# Antibody variants against a Lachnospiraceae PTS EIIB protein

The target is a PTS EIIB type-3 domain-containing protein from Lachnospiraceae.

Target sequence: MKRIVLICMSGLSTNLLVNKMKRTAKERGIEAEICAMSELAFTRYEKPTDVLLLGPQVSFRLEEMKQKLCPAGVRVALIEPENFARMDAEAVLQQAMEA

Starting antibody Fv, numbered sequentially along each chain: VH: EVQLVESGGGLVQPGGSLRLSCAASGFTSGFSITNWVRQAPGKGLEWVGQIFIVLEYSTTHYAESVKGRFTISRDDSKNSLYLQMNSLKTEDTAVYYCARIPFEGGIQVLYWGQGTTVTVSS VL: DIVMTQTPLSLSVTPGQPASISCKSSQSLLDWDDDILINWVLQKPGQSPQRLIYEASKRYSGVPDRFSGSGSGTDFTLKISRVEAEDVGVYYCMQLGIETTFGQGTKLEIK

Co-folded model of the target and the binder:
């Protein structure tokens, strides 16, 4: 079970992407728990996280989040802006499932 | 002040072409969803298509009734969006609106333009 | 693929009385809260649509507090606590997904 969290400034576009990712994972038989939240909500999020994906709107947070979370075993990555714009759930899910 | 202004409507014959513009002002975000919505005389609102903008990237989606005939594009230098309408039919007669959701500050609010009228008639 | 169904399609209301409009989606788009996608607009006679409610229950600036929205999941409601003459027009619910969809509209008239 891989636990994946997406961080954004806006819920609308990120929630649409997450729902597509969940459908893709189900269709492929991938064991993943996927959700989206604001950065503020994440500071209060108590569940273990394996992968944190940042939406392009919060790309300026990438290096700080890596420094804070990589020592705790959390992989932090930026969602490619083109894949976010296309709502390419397969590409984003594959990025999250890597290693 | 946030404003959307549609223009480019007019009278055109069936089979003809027309380009509508949606000029935006007061928006500062590189992230947005903009919809084209139309309303035939005496009818309800009908979604036509959408452009989702993420910085220099964008994707478009269209209603089945216009797919292959209509194209949405952007011109960032004029802060404008266009609806290119080809192979027009009489059932495309409507008032056309652009409706935009900018993604700024975590608040997602919808803005409407005033509309521009397209009449497809012999 | 999401169908938005409004009921009633028409209603006639005595001034000062309440009105209620239902909007149902054919399926949920979100695991936990579809209301962030739901907007209500009013189109007064001869005018372009004007915004009333966003995120199912939040009023846009300048919208009177007699308008309220509620609901979650697939069932949403717009209420007018006391209808006034200026409220005449067609009310639409809309779902702000990748393929935005509208209800059929509800025409509000004064008796």
């Amino acid at each position: 079970m891989k636990r994946i969290v997406l961080i954004c400034m806006s819920g609308l576009s990120t929630n649409l992407l997450v729902n597509k990712m969940k459908r893709t994972a189900k269709e492929r038989g991938i064991e993943a728990e996927i959700c989206a939240m604001s950065e503020l909500a994440f500071t209060r999020y108590e569940k273990p996280t394996d992968v944190l994906l940042l939406g392009p709107q919060v790309s300026f947070r990438l290096e700080e989040m890596k420094q804070k979370l990589c020592p705790a075993g959390v992989r932090v990555a930026l969602i490619e802006p083109e894949n976010f714009a296309r709502m390419d759930a397969e590409a984003v899910l594959q990025q999250a499932m890597e290693a | 002040e946030v404003q959307l202004v549609e223009s480019g409507g007019g009278l055109v014959q069936p089979g003809g072409s027309l380009r509508l513009s949606c000029a935006a002002s007061g928006f500062t975000s590189g992230f947005s969803i903009t919809n084209w919505v139309r309303q035939a005389p005496g009818k309800g609102l009908e979604w036509v298509g959408q452009i989702f903008i993420v910085l220099e990237y964008s994707t478009t989606h269209y209603a089945e009734s216009v797919k292959g005939r209509f194209t949405i594009s952007r011109d960032d230098s004029k802060n404008s969006l266009y609806l290119q309408m080809n192979s027009l039919k009489t059932e495309d007669t409507a008032v056309y609106y652009c409706a935009r959701i900018p993604f700024e500050g975590g608040i997602q609010v919808l803005y409407w333009g005033q509309g521009t009228t397209v009449t497809v008639s012999s | 693929d999401i169908v938005m169904t409004q009921t009633p399609l028409s209603l006639s209301v005595t001034p000062g009385q309440p009105a209620s409009i239902s909007c149902k989606s054919s399926q949920s788009l979100l695991d936990w809260d579809d209301d962030i996608l739901i907007n209500w607009v009013l189109q007064k006679p001869g005018q372009s649509p004007q915004r009333l409610i966003y995120e199912a229950s939040k009023r846009y600036s300048g919208v009177p507090d007699r308008f309220s929205g509620s609901g979650s999941g697939t069932d949403f409601t717009l209420k007018i606590s006391r209808v006034e003459a200026e409220d005449v027009g067609v009310y639409y619910c809309m779902q702000l997904g990748i393929e935005t969809t509208f209800g059929q509209g509800t025409k509000l008239e004064i008796k």

All structures and outcomes here are computational predictions, with no experimental confirmation.

## Trial 1: VL W32D

VL W32D is predicted to bind far more tightly and becomes the parent sequence. The tryptophan in CDR-L1 only grazes target Asn15, and the aspartate has no steady partner in this model. Elsewhere, VL Leu30 settles against target Leu16 and Asn19, and VH Phe103 reaches target Ser13, while VH Gln108 loses its packing against target Ser10. Removing a bulky, little-used ring may let the neighbouring residues sit better.

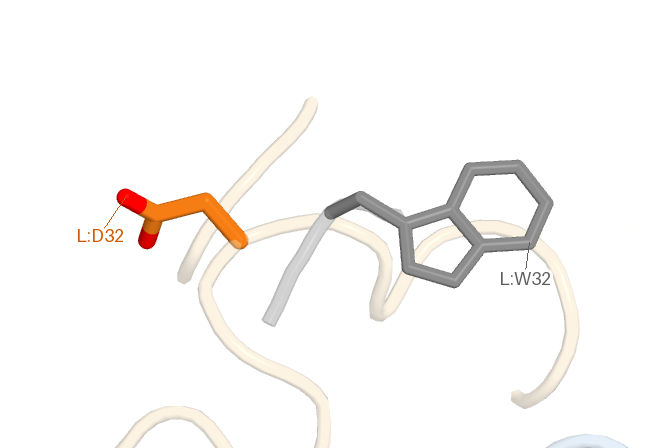
VL W32D is shown with the old binder laid onto the new pose, the old side chain gray and the new one orange, while target residues, blue in other close-ups, are too distant to draw. Each close-up shows one of several predicted models, with close polar atoms joined by dashes; some don't hold up in repeat predictions, and the text doesn't count them.

## Trial 2: VL L30N

With VL L30N, predicted affinity decreases, so the leucine stays. The asparagine hydrogen-bonds to target Asn19 but gives up the contact with target Leu16. Nonpolar contact seems to be worth more here than the new bond, even with a salt bridge appearing between VL Asp32 and target Lys22.

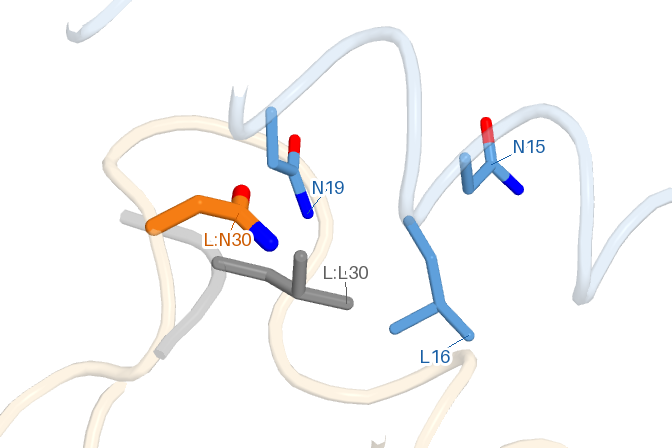
VL L30N is shown beside target Asn15, Leu16 and Asn19.

## Trial 3: VL L30Y/L96H

VL L30Y/L96H underperforms by a wide margin in silico and is dropped. In the parent sequence, VL Leu30 lies against target Leu16 and Asn19, and VL Leu96 in CDR-L3 meets target Leu12. The variant cannot be placed reliably on the target. Larger, more polar rings may suit this leucine-bearing helix poorly, though either replacement could be responsible.

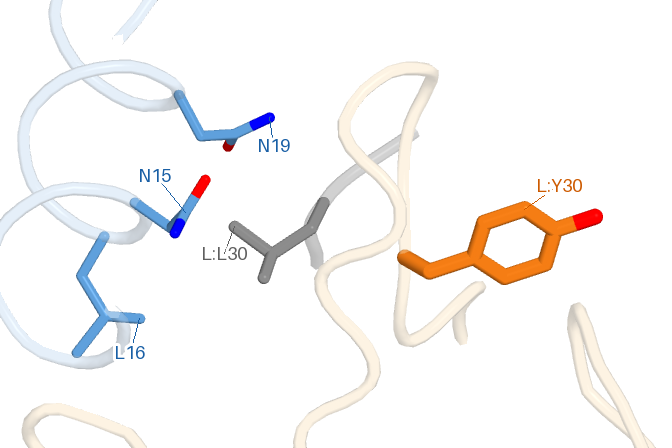
VL L30Y, laid onto the earlier design's pose, appears with target Asn15, Leu16 and Asn19.

## Trial 4: VH F52S/VL L30S

VH F52S/VL L30S is expected to reduce affinity sharply and is not kept. VH Phe52 in CDR-H2 nestles among target Ser13, Phe84, Ala85 and Met87, while VL Leu30 covers target Leu16 and Asn19. With the serines, the model finds no dependable binding arrangement, plausibly because small polar groups leave both patches uncovered.

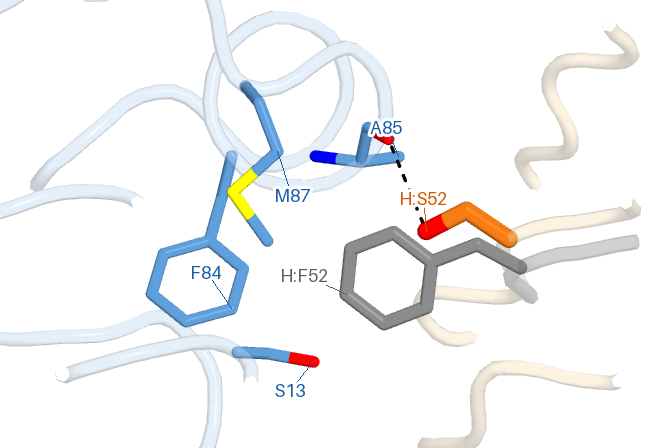
VH F52S is shown with target Ser13, Phe84, Ala85 and Met87.

## Trial 5: VH F52T/L55I

VH F52T/L55I is predicted to bind much more weakly, and the parent sequence stands. The broad contact of VH Phe52 shrinks to a threonine brushing target Ala85. VH Leu55 rests on target Pro81, whereas the isoleucine finds no lasting contact, and VH Val54 also loses target Phe84. Thinner hydrophobic packing across CDR-H2 is the likely cost.

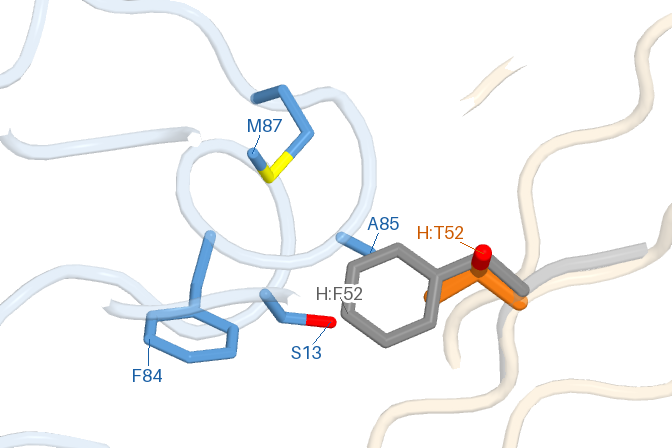
VH F52T appears beside target Ser13, Phe84, Ala85 and Met87.

## Trial 6: VH V54A/I101L

Predicted affinity decreases steeply with VH V54A/I101L, which is set aside. VH Val54 sits among target Pro56, Pro81, Phe84 and Ala85, while VH Ile101 in CDR-H3 only skims target Leu12. The variant's placement is too uncertain to read contacts from. Alanine may underfill the valine's site, but the two replacements are not tested separately.

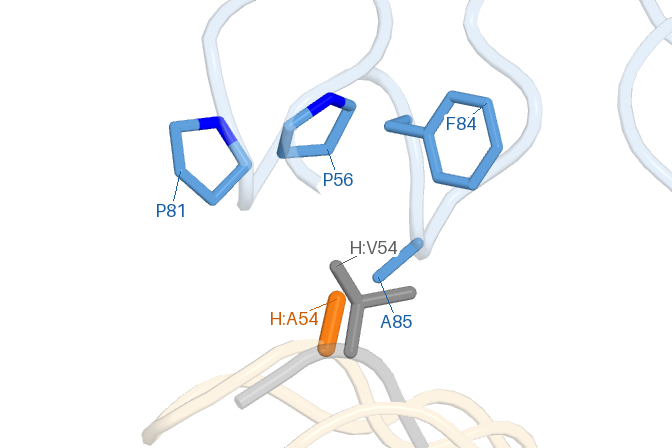
VH V54A is shown among target Pro56, Pro81, Phe84 and Ala85.

## Trial 7: VL L29Y/I98L

VL L29Y/I98L outperforms the parent sequence in silico, and both replacements carry forward. The old side chains hardly reach the target. Now VL Tyr29 leans on target Leu16, and VL Leu98 contacts target Leu16 and Met87. The backbone of VL Asp31 also gains a hydrogen bond to target Asn19. Better coverage of this nonpolar patch probably helps, although VL Leu37 draws back from target Leu16.

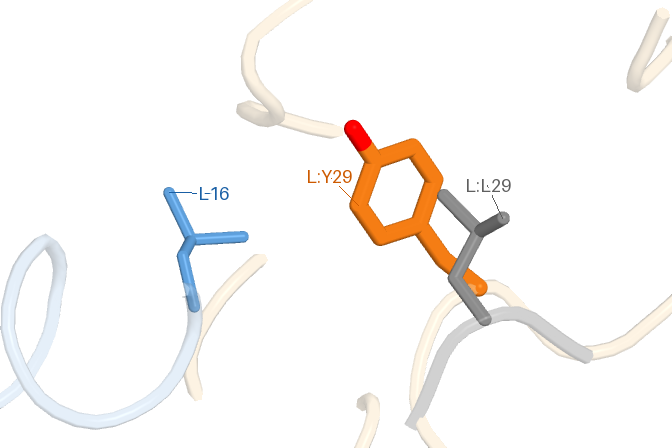
VL L29Y is shown next to target Leu16.

## Trial 8: VL L37Y

VL L37Y is predicted to diminish binding and is not retained. The tyrosine turns faint contacts with target Leu12 and Leu16 into close ones and hydrogen-bonds to target Asn19. However, VL Asp31 loses both its backbone bond to that asparagine and its salt bridge with target Arg23. The ring appears to displace more useful interactions than it adds.

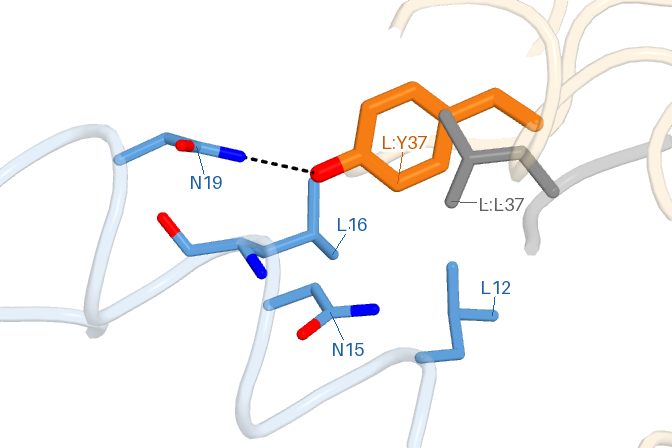
VL L37Y appears with target Leu12, Asn15, Leu16 and Asn19.

## Trial 9: VL G97R

VL G97R is predicted to bind more weakly, so the glycine remains. The arginine lies against target Leu16, which the glycine scarcely reaches, but VL Asp31 again loses its links to target Asn19 and Arg23. A long side chain in CDR-L3 may shift how VL sits on the helix.

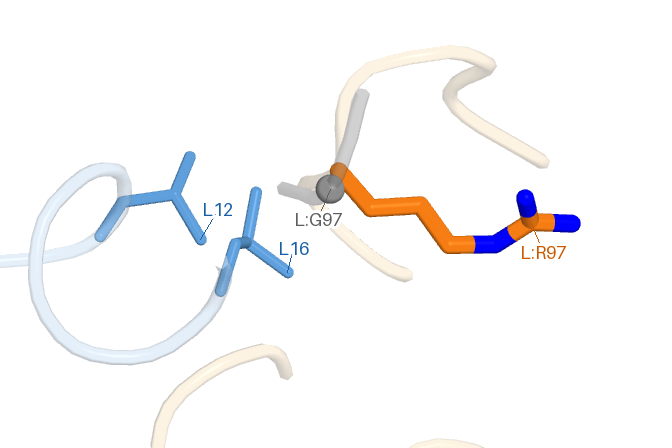
VL G97R is shown near target Leu12 and Leu16.

## Trial 10: VH Y57M/VL L98W

The pair VH Y57M/VL L98W underperforms heavily in silico and is discarded. VH Tyr57 spans target Pro81 and Glu82, but the methionine keeps only the glutamate. The tryptophan at VL 98 holds target Met87 and loses Leu16, and VH Leu55 leaves target Pro81. Both sites shed nonpolar contact, so either could contribute.

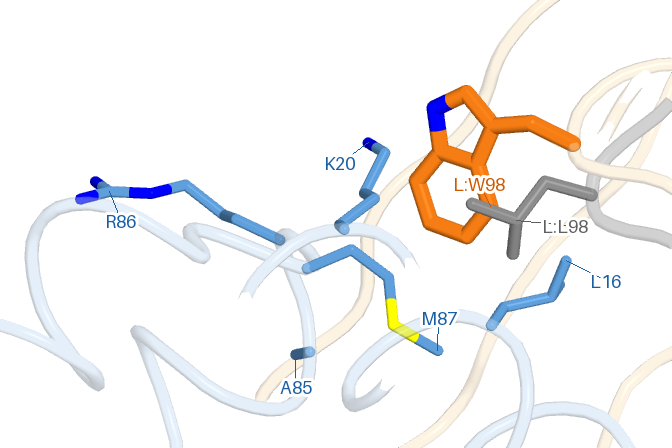
VL L98W is shown with target Leu16, Lys20, Ala85, Arg86 and Met87.

## Trial 11: VH F103L/E104T

VH F103L/E104T is expected to enhance affinity and joins the parent sequence. Where the phenylalanine only brushes target Ser10 and Ser13, VH Leu103 fits against both, and its backbone hydrogen-bonds to target Gln57. VH Thr104 grazes target Met9, replacing a glutamate with no stable partner, and VH Ile101 closes onto target Leu12. Together, the smaller side chains may let CDR-H3 seat more closely.

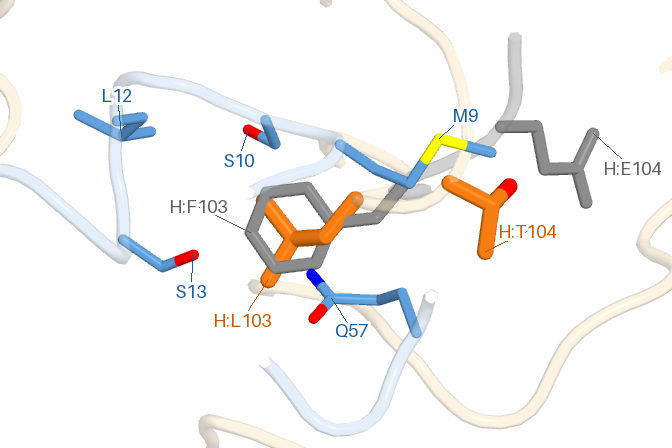
VH F103L/E104T appears with target Met9, Ser10, Leu12, Ser13 and Gln57.

## Trial 12: VH Y57N/VL G97R

With VH Y57N/VL G97R, predicted affinity decreases greatly, and neither is kept. The asparagine retains target Glu82 but loses Pro81, as does VH Leu55, and VH Ile33 leaves target Leu12. The arginine, like the glycine, only skims target Leu16. VL G97R alone carries a smaller penalty on an earlier parent sequence, which suggests that losing the tyrosine adds to the cost.

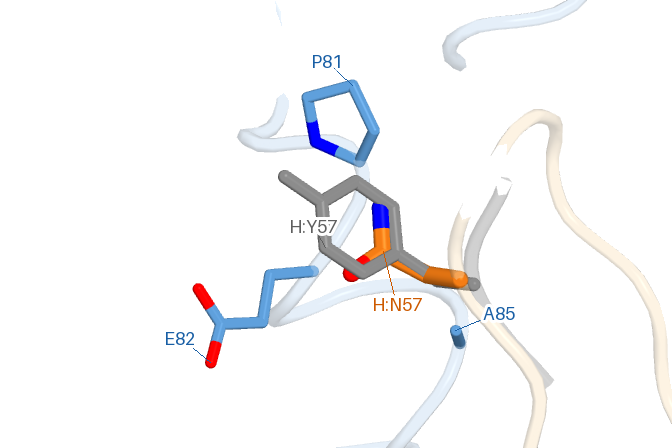
VH Y57N is shown beside target Pro81, Glu82 and Ala85.

## Trial 13: VH F52R

VH F52R is predicted to diminish binding severely, so the phenylalanine stays. The arginine hydrogen-bonds to target Ser13 and still reaches Ala85 and Met87, but the contact with target Phe84 disappears. VH Ile33 also loses target Leu12. This single replacement shows that the position matters in the model, probably because a charged group fits poorly in so nonpolar a site.

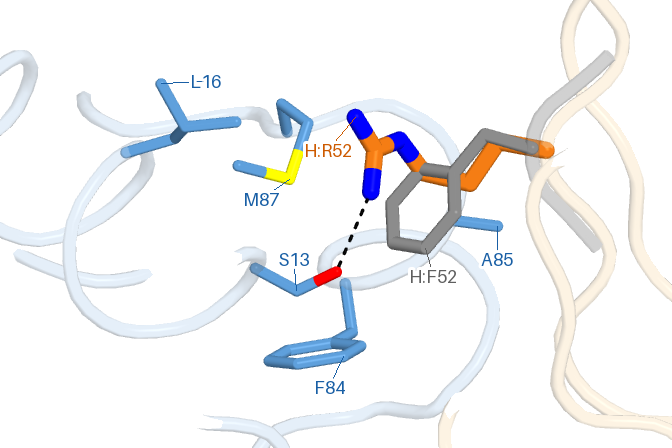
VH F52R appears among target Ser13, Leu16, Phe84, Ala85 and Met87.

## Trial 14: VH L55Y

VH L55Y leaves predicted affinity about the same and is not carried forward. The tyrosine trades the leucine's contact with target Pro81 for packing against target Pro56 and a hydrogen bond to its backbone. These changes and the shifts elsewhere seem to cancel out.

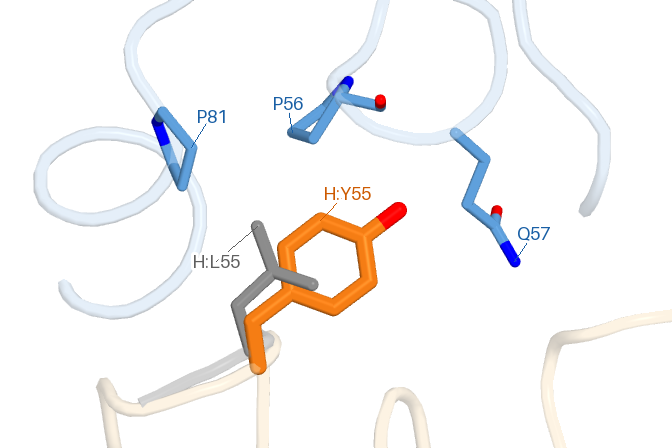
VH L55Y is shown with target Pro56, Gln57 and Pro81.

## Trial 15: VH F52L/T59N

VH F52L/T59N performs on a par with the parent sequence in silico, so nothing changes. The leucine keeps target Ala85 and Met87 but loses Ser13 and Phe84. The asparagine preserves the threonine's hydrogen bond to the backbone of target Ala85 and adds packing against Ala85 and Arg86. Leucine may be an adequate nonpolar substitute, or the asparagine may offset a loss.

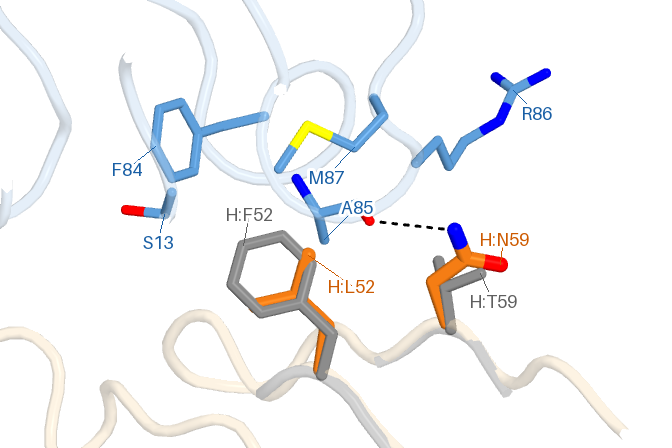
VH F52L/T59N appears with target Ser13, Phe84, Ala85, Arg86 and Met87.

## The resulting design

The best design overall combines VL L29Y/W32D/I98L with VH F103L/E104T. It is predicted to bind far more tightly than the start, with a confidently modelled interface.

Final sequence: VH: EVQLVESGGGLVQPGGSLRLSCAASGFTSGFSITNWVRQAPGKGLEWVGQIFIVLEYSTTHYAESVKGRFTISRDDSKNSLYLQMNSLKTEDTAVYYCARIPLTGGIQVLYWGQGTTVTVSS VL: DIVMTQTPLSLSVTPGQPASISCKSSQSYLDDDDDILINWVLQKPGQSPQRLIYEASKRYSGVPDRFSGSGSGTDFTLKISRVEAEDVGVYYCMQLGLETTFGQGTKLEIK

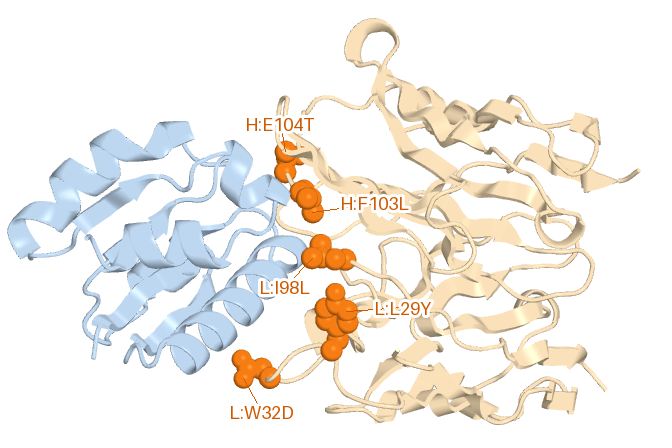
The whole final complex shows the target in pale blue and the binder in pale orange, with side chains that differ from the start as orange spheres.

## What this target wants from a binder

The predictions favor hydrophobic CDR-H2 side chains over the patch formed by target Pro56, Pro81, Phe84, Ala85 and Met87. VH 52 suits phenylalanine, or leucine when paired with VH Asn59. VH Val54 and Tyr57 look worth keeping, though that evidence comes from paired replacements, while VH 55 accepts leucine or tyrosine. In CDR-H3, VH Leu103 with Thr104 is favored near target Ser10, Ser13 and Gln57.

Along the helix carrying target Leu12 and Leu16, the models favor packing from VL Tyr29, Leu30, Leu96 and Leu98. Acidic residues complement the basic stretch further along: in the final model, VL Asp31 forms a salt bridge with target Arg23, and VL Asp32 with target Lys22.

The predictions argue against charged or small polar residues at VH 52, asparagine at VL 30 and tryptophan at VL 32. They also disfavor tyrosine at VL 37 and arginine at VL 97, where added bulk can gain a local contact while the interactions of VL Asp31 are lost.